A leucine on a short strand near the target's N-terminus is the most distinctive residue of this site, offering a binder both a backbone hydrogen bond and a hydrophobic side chain, with a helical face alongside. The target is a plasmid stabilization system protein from the Patescibacteria group, and the binder is a nanobody. All structures and effects on binding here are computed, not measured, and may be mistaken.

Target sequence: MQHFLSKQFEKSFSKLSRGVKSKAIGQLTIFVVDHMDVRLNNHSLAGKWSNYRSINITGNIRAIYIEVNENTARFVDIGSHPKLYG

Starting nanobody: QVQLVESGGGLVQAGDSLTLSCAASGRTSSIETMGWFRQHPGKEREFVASITWDGGDIYYADSVKGRFTISRDDVKNMVYLQMNSLKPEDTAVYYCAAAGFERDDGYVRLKLYWGQGTQVTVSS

Numbering runs sequentially along each chain, with no antibody scheme. Every mutation is in the nanobody, and each variant is compared with the baseline, the best design so far.

## Variant 1: position 104

Aspartate 104 to glutamate, in CDR3, has a neutral predicted effect. Neither side chain keeps a contact with the target, so the extra methylene has little to act on. Framework Trp114 loses its packing against target Val33 at no evident cost. The starting design remains the baseline.

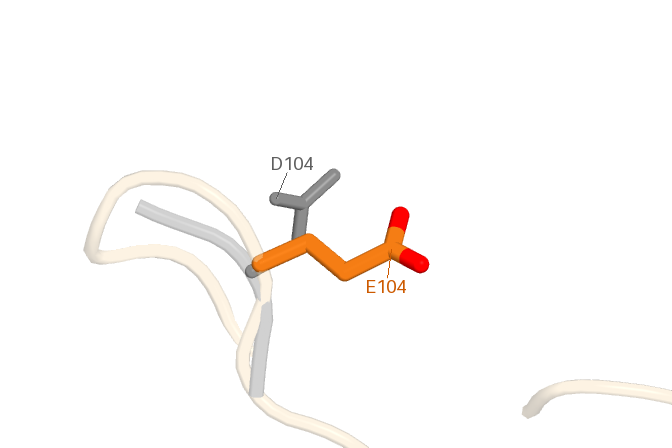
Aspartate 104 to glutamate, with the old side chain gray and the new one orange; target residues, blue in close-ups, are too distant to appear here. Each close-up shows one of several predicted models, with close polar atoms joined by dashes; the discussion ignores those that don't recur across predictions.

## Variant 2: position 32

Glutamate 32 to arginine, in CDR1, leaves predicted binding about the same. Both residues lie against target Ile25, which suggests that the aliphatic stem matters more here than the charge at its tip. The nanobody's Arg103 also comes near the like charge of target Lys7. The mutation is not kept.

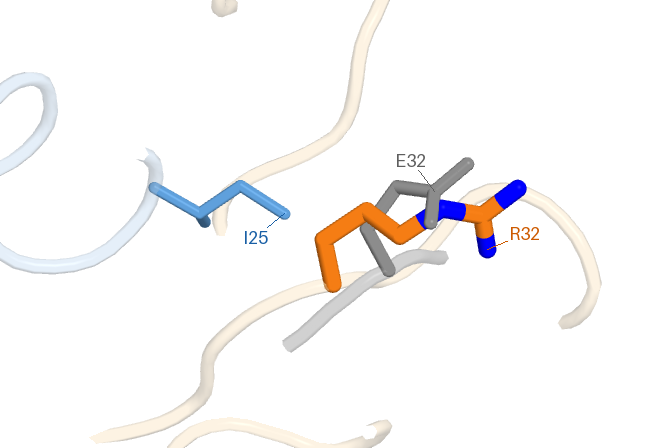
Glutamate 32 to arginine, beside target Ile25.

## Variant 3: positions 32, 33, 108 and 110

Glutamate 32 to valine, threonine 33 to valine, valine 108 to isoleucine and leucine 110 to tyrosine together make a poorer predicted binder. In the baseline, Glu32 meets target Ile25 and Thr33 grazes it. In CDR3, Val108 and Leu110 hydrogen-bond through their backbones to target Leu5 and His3, and Leu110 rests on target Leu28 and Thr29.

Tyrosine may be too large for that spot, but the variant cannot be placed reliably and no single mutation can be blamed. The baseline stands.

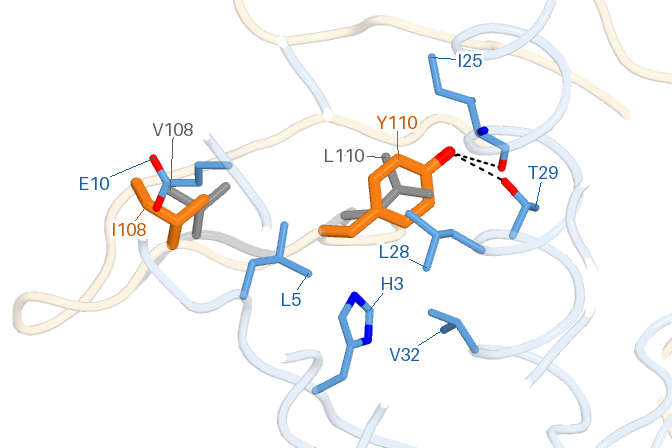
Leucine 110 to tyrosine and valine 108 to isoleucine, with target residues including His3, Leu5, Leu28 and Thr29.

## Variant 4: positions 59, 108, 109 and 112

Tyrosine 59 to histidine, valine 108 to glutamate, arginine 109 to glutamine and leucine 112 to methionine are expected to hurt badly. Tyr59 of CDR2 normally covers target Ser22 and Lys23, while in CDR3 Arg109 meets target His3 and Leu112 meets target Val32. Val108 lies against target Leu5 and Glu10, where a glutamate would face both a hydrophobic group and another acid. That is a plausible cause, but there is no trustworthy complex to check it against. All four are dropped.

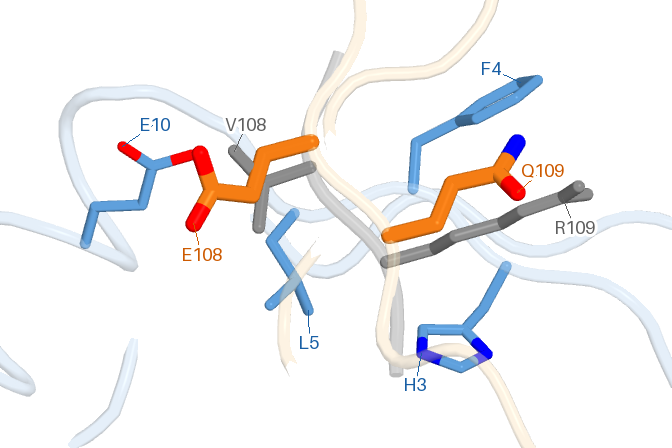
Valine 108 to glutamate and arginine 109 to glutamine, with target His3, Phe4, Leu5 and Glu10.

## Variant 5: positions 33, 101, 108 and 112

With threonine 33 to alanine, phenylalanine 101 to tryptophan, valine 108 to isoleucine and leucine 112 to methionine, the nanobody is about as likely to bind, by the model. Trp101 in CDR3 inherits the phenylalanine's contacts with target Leu5, Phe13 and Ile25, and Ile108 preserves those of the valine. Met112 adds target Thr29 to its contact with Val32, and Ala33 brushes target Ile25 and Thr29. Gains and losses could be cancelling within the set, which is not adopted.

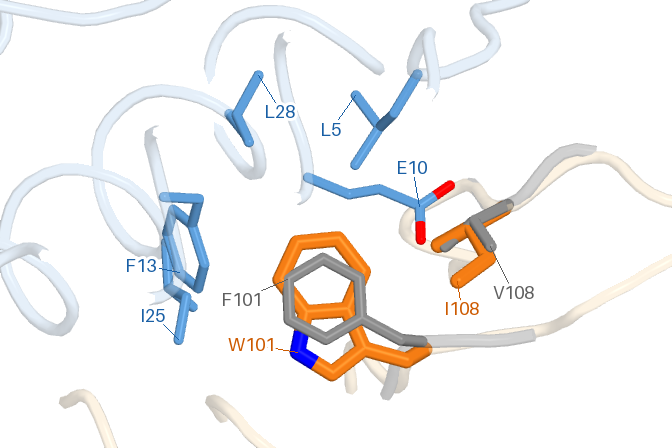
Phenylalanine 101 to tryptophan and valine 108 to isoleucine, with target Leu5, Glu10, Phe13, Ile25 and Leu28.

## Variant 6: position 30

Serine 30 to threonine, in CDR1, is expected neither to help nor to hurt. The position has no lasting contact with the target, with or without the added methyl group. Serine stays.

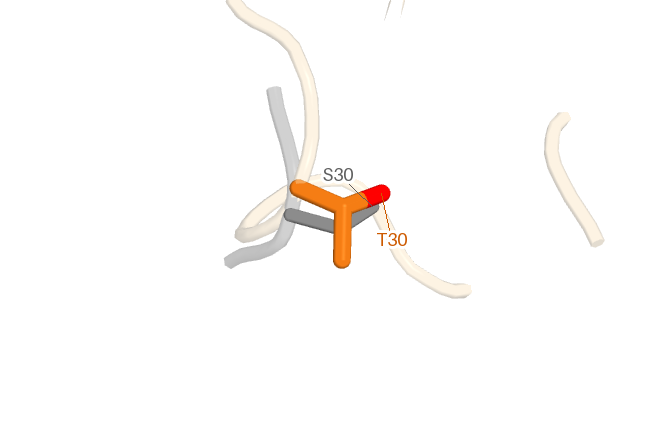
Serine 30 to threonine, with no target residue near enough to draw.

## Variant 7: position 112

For leucine 112 to tyrosine, the predicted effect is strongly negative. Leucine makes a hydrophobic contact with target Val32, whereas the variant finds no convincing binding position. A long, rigid ring with a polar tip probably fits poorly against this part of the helix. Leucine is retained.

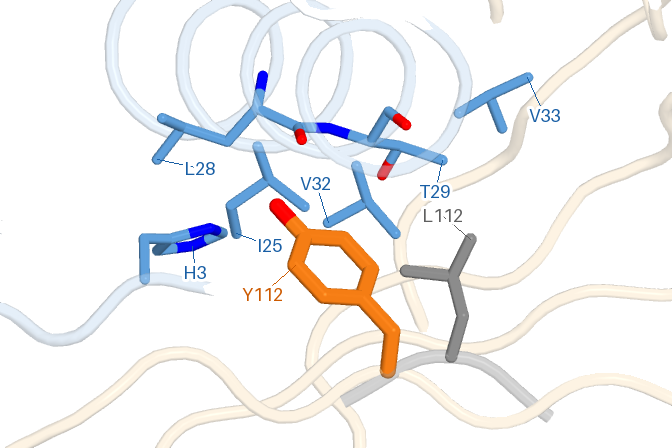
Leucine 112 to tyrosine, with target residues including Leu28, Thr29, Val32 and Val33.

## Variant 8: position 112

Leucine 112 to aspartate gives a much poorer predicted binder. The bound arrangement is again uncertain. Aspartate would have to shed water to sit against target Val32, with no countercharge on the valine to repay the cost. Together with the tyrosine result, this suggests a need for a nonpolar side chain of moderate size. The baseline is unchanged.

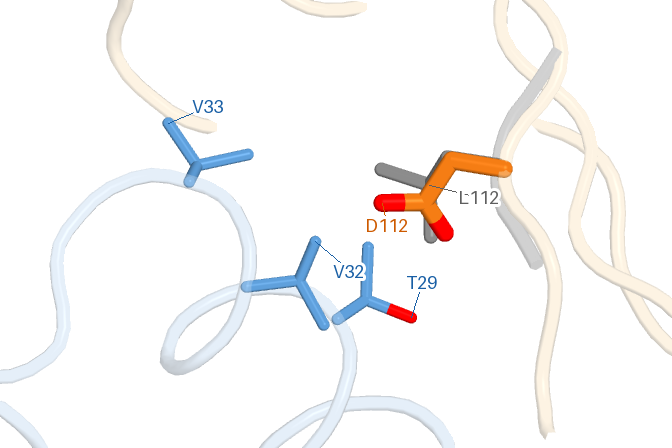
Leucine 112 to aspartate, laid onto the baseline's pose, with target Thr29, Val32 and Val33.

## Variant 9: position 101

Phenylalanine 101 to tyrosine makes the nanobody far less likely to bind, by the model. Phe101 sits among target Leu5, Phe13 and Ile25, and adding a hydroxyl leaves no dependable complex. Since the larger tryptophan is tolerated in variant 5, bulk alone is an unlikely cause. More probably, the hydroxyl points into hydrophobic surroundings with no hydrogen-bonding partner. Phenylalanine stays.

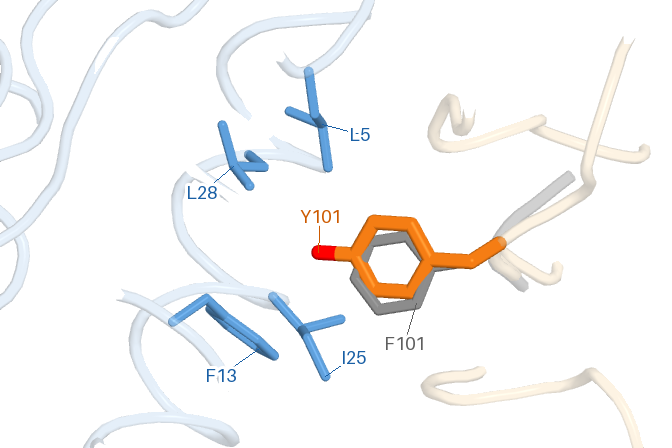
Phenylalanine 101 to tyrosine, with target Leu5, Phe13, Ile25 and Leu28.

## Variant 10: position 33

Threonine 33 to alanine, now on its own, is expected to help. The CDR1 threonine only grazes target Ile25, and alanine lightly touches both Ile25 and Thr29. A smaller, nonpolar residue may let the helix settle more comfortably, though such faint contacts do not really explain the gain. Ala33 joins the baseline.

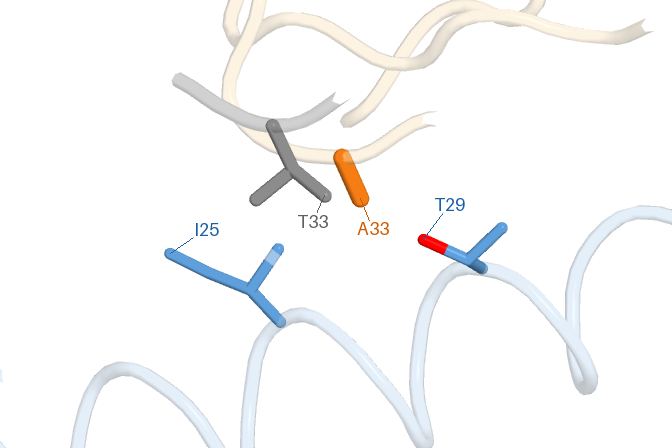
Threonine 33 to alanine, with target Ile25 and Thr29.

## Variant 11: position 112

Leucine 112 to methionine, made on the Ala33 baseline, has a negative predicted effect. Methionine keeps the contact with target Val32 and also reaches Thr29, so touching more of the target is no guarantee of improvement. The contacts do not account for the loss, though ordering a more flexible chain may carry a cost. The mutation is set aside.

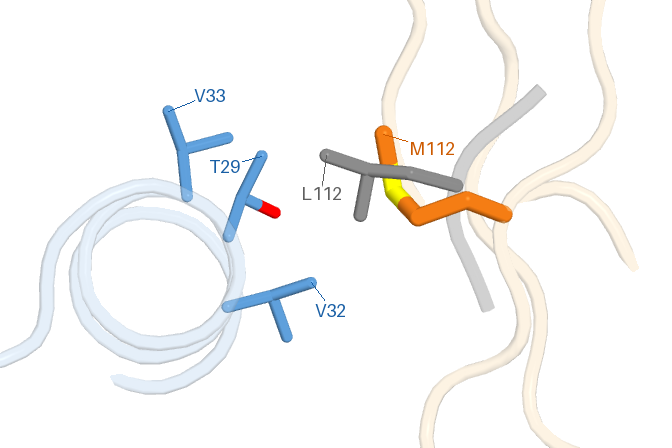
Leucine 112 to methionine, with target Thr29, Val32 and Val33.

## Variant 12: position 55

Glycine 55 to isoleucine, in CDR2, produces a much better predicted binder. Glycine hardly reaches target Ser22, while isoleucine packs against both Ser22 and Arg18. Arginine has a long aliphatic stem, so a hydrophobic neighbour can suit it, and the gain probably comes from covering this end of the helix. The nanobody's Asp54 gives up its packing on target Arg18, although the two share a salt bridge in the new design. Ile55 is carried forward with Ala33.

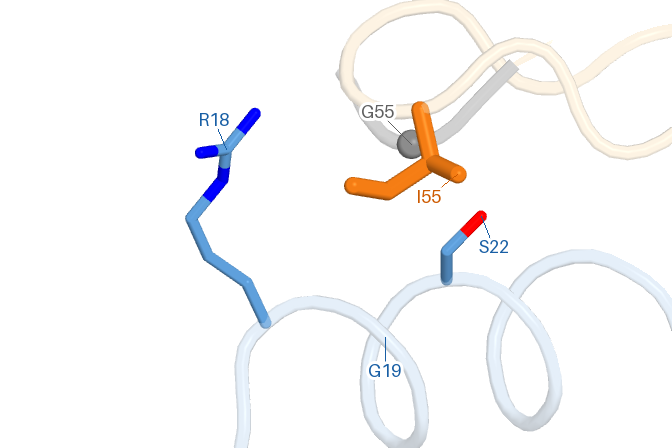
Glycine 55 to isoleucine, with target Arg18, Gly19 and Ser22.

## Variant 13: position 52

Threonine 52 to glutamate, also in CDR2, is expected to hurt greatly. Threonine hydrogen-bonds to target Ser22, whereas glutamate merely leans on it. Elsewhere, Asp57 loses a salt bridge with target Lys23, and Phe47 and Tyr59 lose their packing on target Ile30 and Gly26, respectively.

A new hydrogen bond from Tyr59 to target Ser22 and a contact from Leu112 to target Thr29 do not compensate. The longer, charged side chain seems to disturb the surrounding fit, and threonine is kept.

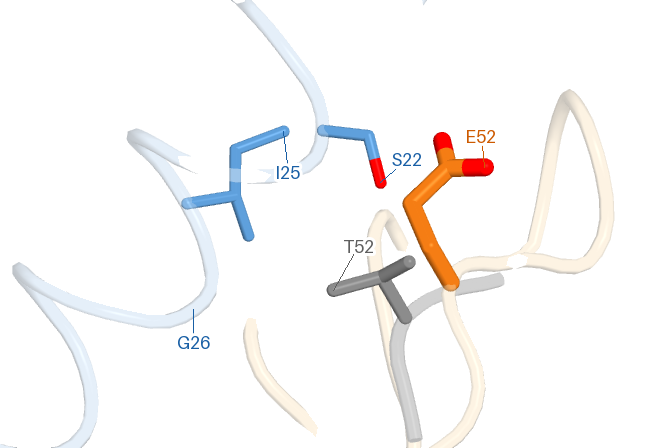
Threonine 52 to glutamate, with target Ser22, Ile25 and Gly26.

## Variant 14: positions 54, 103, 107 and 110

Aspartate 54 to serine, arginine 103 to isoleucine, tyrosine 107 to leucine and leucine 110 to valine have a strongly negative predicted effect. The set removes the charges behind two salt bridges, Asp54 with target Arg18 and Arg103 with target Glu10. It also replaces the ring lying on target Phe4 and shortens the side chain reaching target Leu28 and Thr29. Any of these could matter, and the modelled complex is too uncertain to say more. None is kept.

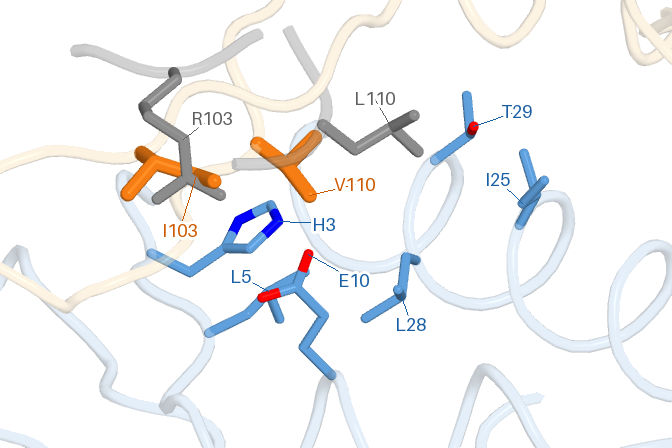
Leucine 110 to valine and arginine 103 to isoleucine, with target residues including His3, Glu10, Leu28 and Thr29.

## Variant 15: positions 32, 54, 107 and 108

After glutamate 32 to arginine, aspartate 54 to glutamate, tyrosine 107 to glutamate and valine 108 to isoleucine, the nanobody is less likely to bind, by the model. Arg32 still meets target Ile25, and Glu54 keeps the salt bridge with target Arg18 while adding packing. Glu107 stays on target Phe4 and gains a salt bridge with target Arg74. Ile108 holds its backbone bond and adds packing on target Leu5. These contacts look favorable and leave the decline unexplained. The baseline stands.

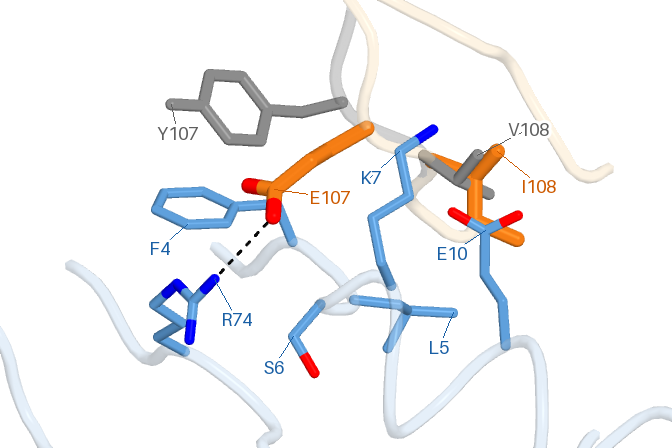
Valine 108 to isoleucine and tyrosine 107 to glutamate, with target residues including Phe4, Leu5, Glu10 and Arg74.

## Variant 16: positions 99, 104, 107 and 112

Alanine 99 to leucine, aspartate 104 to glutamate, tyrosine 107 to glycine and leucine 112 to methionine, all in CDR3, yield a better predicted binder. Where Ala99 only skims target Thr29, Leu99 nestles against Leu28, Thr29 and Val32, and Met112 also covers the latter two. Gly107 gives up the tyrosine's packing on target Phe4 for faint contacts with Leu5, Lys7 and Glu10, while Glu104 just reaches Phe4.

The rest of the interface adjusts. Leu110 now bonds backbone to backbone with target His3, Arg109 shifts from target His3 to Phe4, and Thr52 gains target Ile25, while Phe101 loses target Phe13 and Ile25. Leu99 is a tempting explanation, since Glu104 alone is neutral and Met112 alone is unfavorable in earlier designs, but no variant isolates it or Gly107. All four enter the baseline.

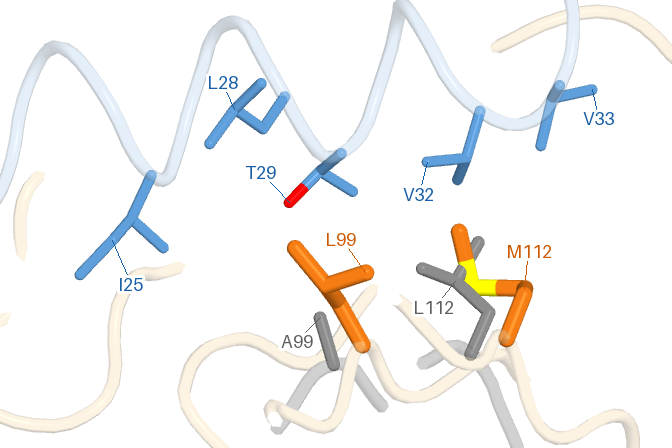
Leucine 112 to methionine and alanine 99 to leucine, with target Ile25, Leu28, Thr29, Val32 and Val33.

## Variant 17: positions 32, 55, 108 and 111

Glutamate 32 to arginine, isoleucine 55 to leucine, valine 108 to isoleucine and lysine 111 to arginine leave predicted binding essentially unchanged. Arg32 keeps target Ile25, Leu55 keeps target Arg18 and Ser22, and Ile108 keeps target Leu5 and Glu10. Position 111 in CDR3 has no stable partner either way. The preserved contacts are consistent with the result, and the set is not adopted.

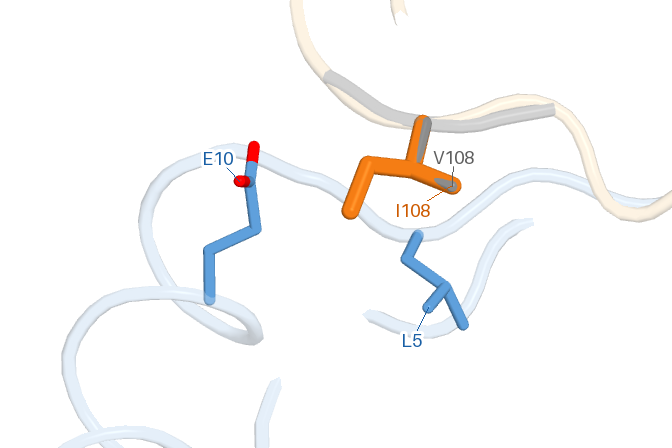
Valine 108 to isoleucine, with target Leu5 and Glu10.

## What the target wants

The best design overall is variant 16, a far better predicted binder than the start. It carries Ala33, Ile55, Leu99, Glu104, Gly107 and Met112.

Final sequence: QVQLVESGGGLVQAGDSLTLSCAASGRTSSIEAMGWFRQHPGKEREFVASITWDIGDIYYADSVKGRFTISRDDVKNMVYLQMNSLKPEDTAVYYCAALGFEREDGGVRLKMYWGQGTQVTVSS

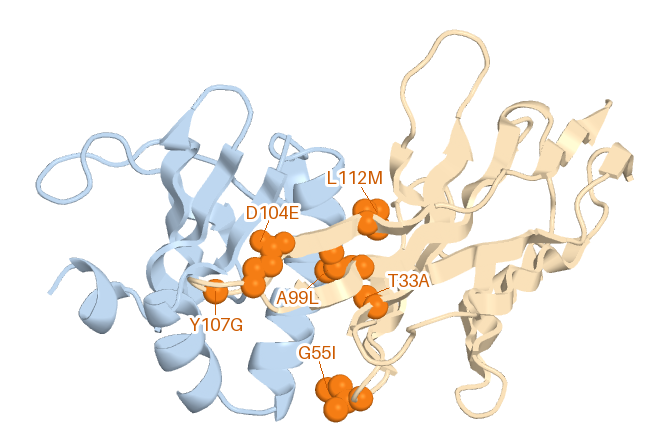
The whole final complex, with the target pale blue, the nanobody pale orange and the side chains that differ from the start as orange spheres.

The predictions favor a CDR3 that pairs with the target's strand, through backbone bonds from positions 108 and 110 to target Leu5 and His3, while laying nonpolar side chains on the helix. In the best design, Leu99, Leu110 and Met112 cover the patch around target Leu28, Thr29 and Val32, with framework Phe37 and Trp114 on target Val33. Position 108 accepts valine or isoleucine, and position 101 suits phenylalanine or perhaps tryptophan. At 112, leucine is preferred to methionine when the two are compared alone.

In the other loops, the predictions favor a small alanine at 33, a short hydrogen-bonding threonine at 52 and a branched hydrophobic residue at 55, against target Arg18 and Ser22. The best design also keeps salt bridges from Asp54 to target Arg18 and from Arg103 to target Glu10, though neither is tested alone.

They disfavor tyrosine at 101, tyrosine or aspartate at 112, and glutamate at 52. Glutamate at 108 and replacements for Leu110 are suspect too, on the weaker evidence of combined mutations. Conservative changes at positions that do not touch the target are expected to do little.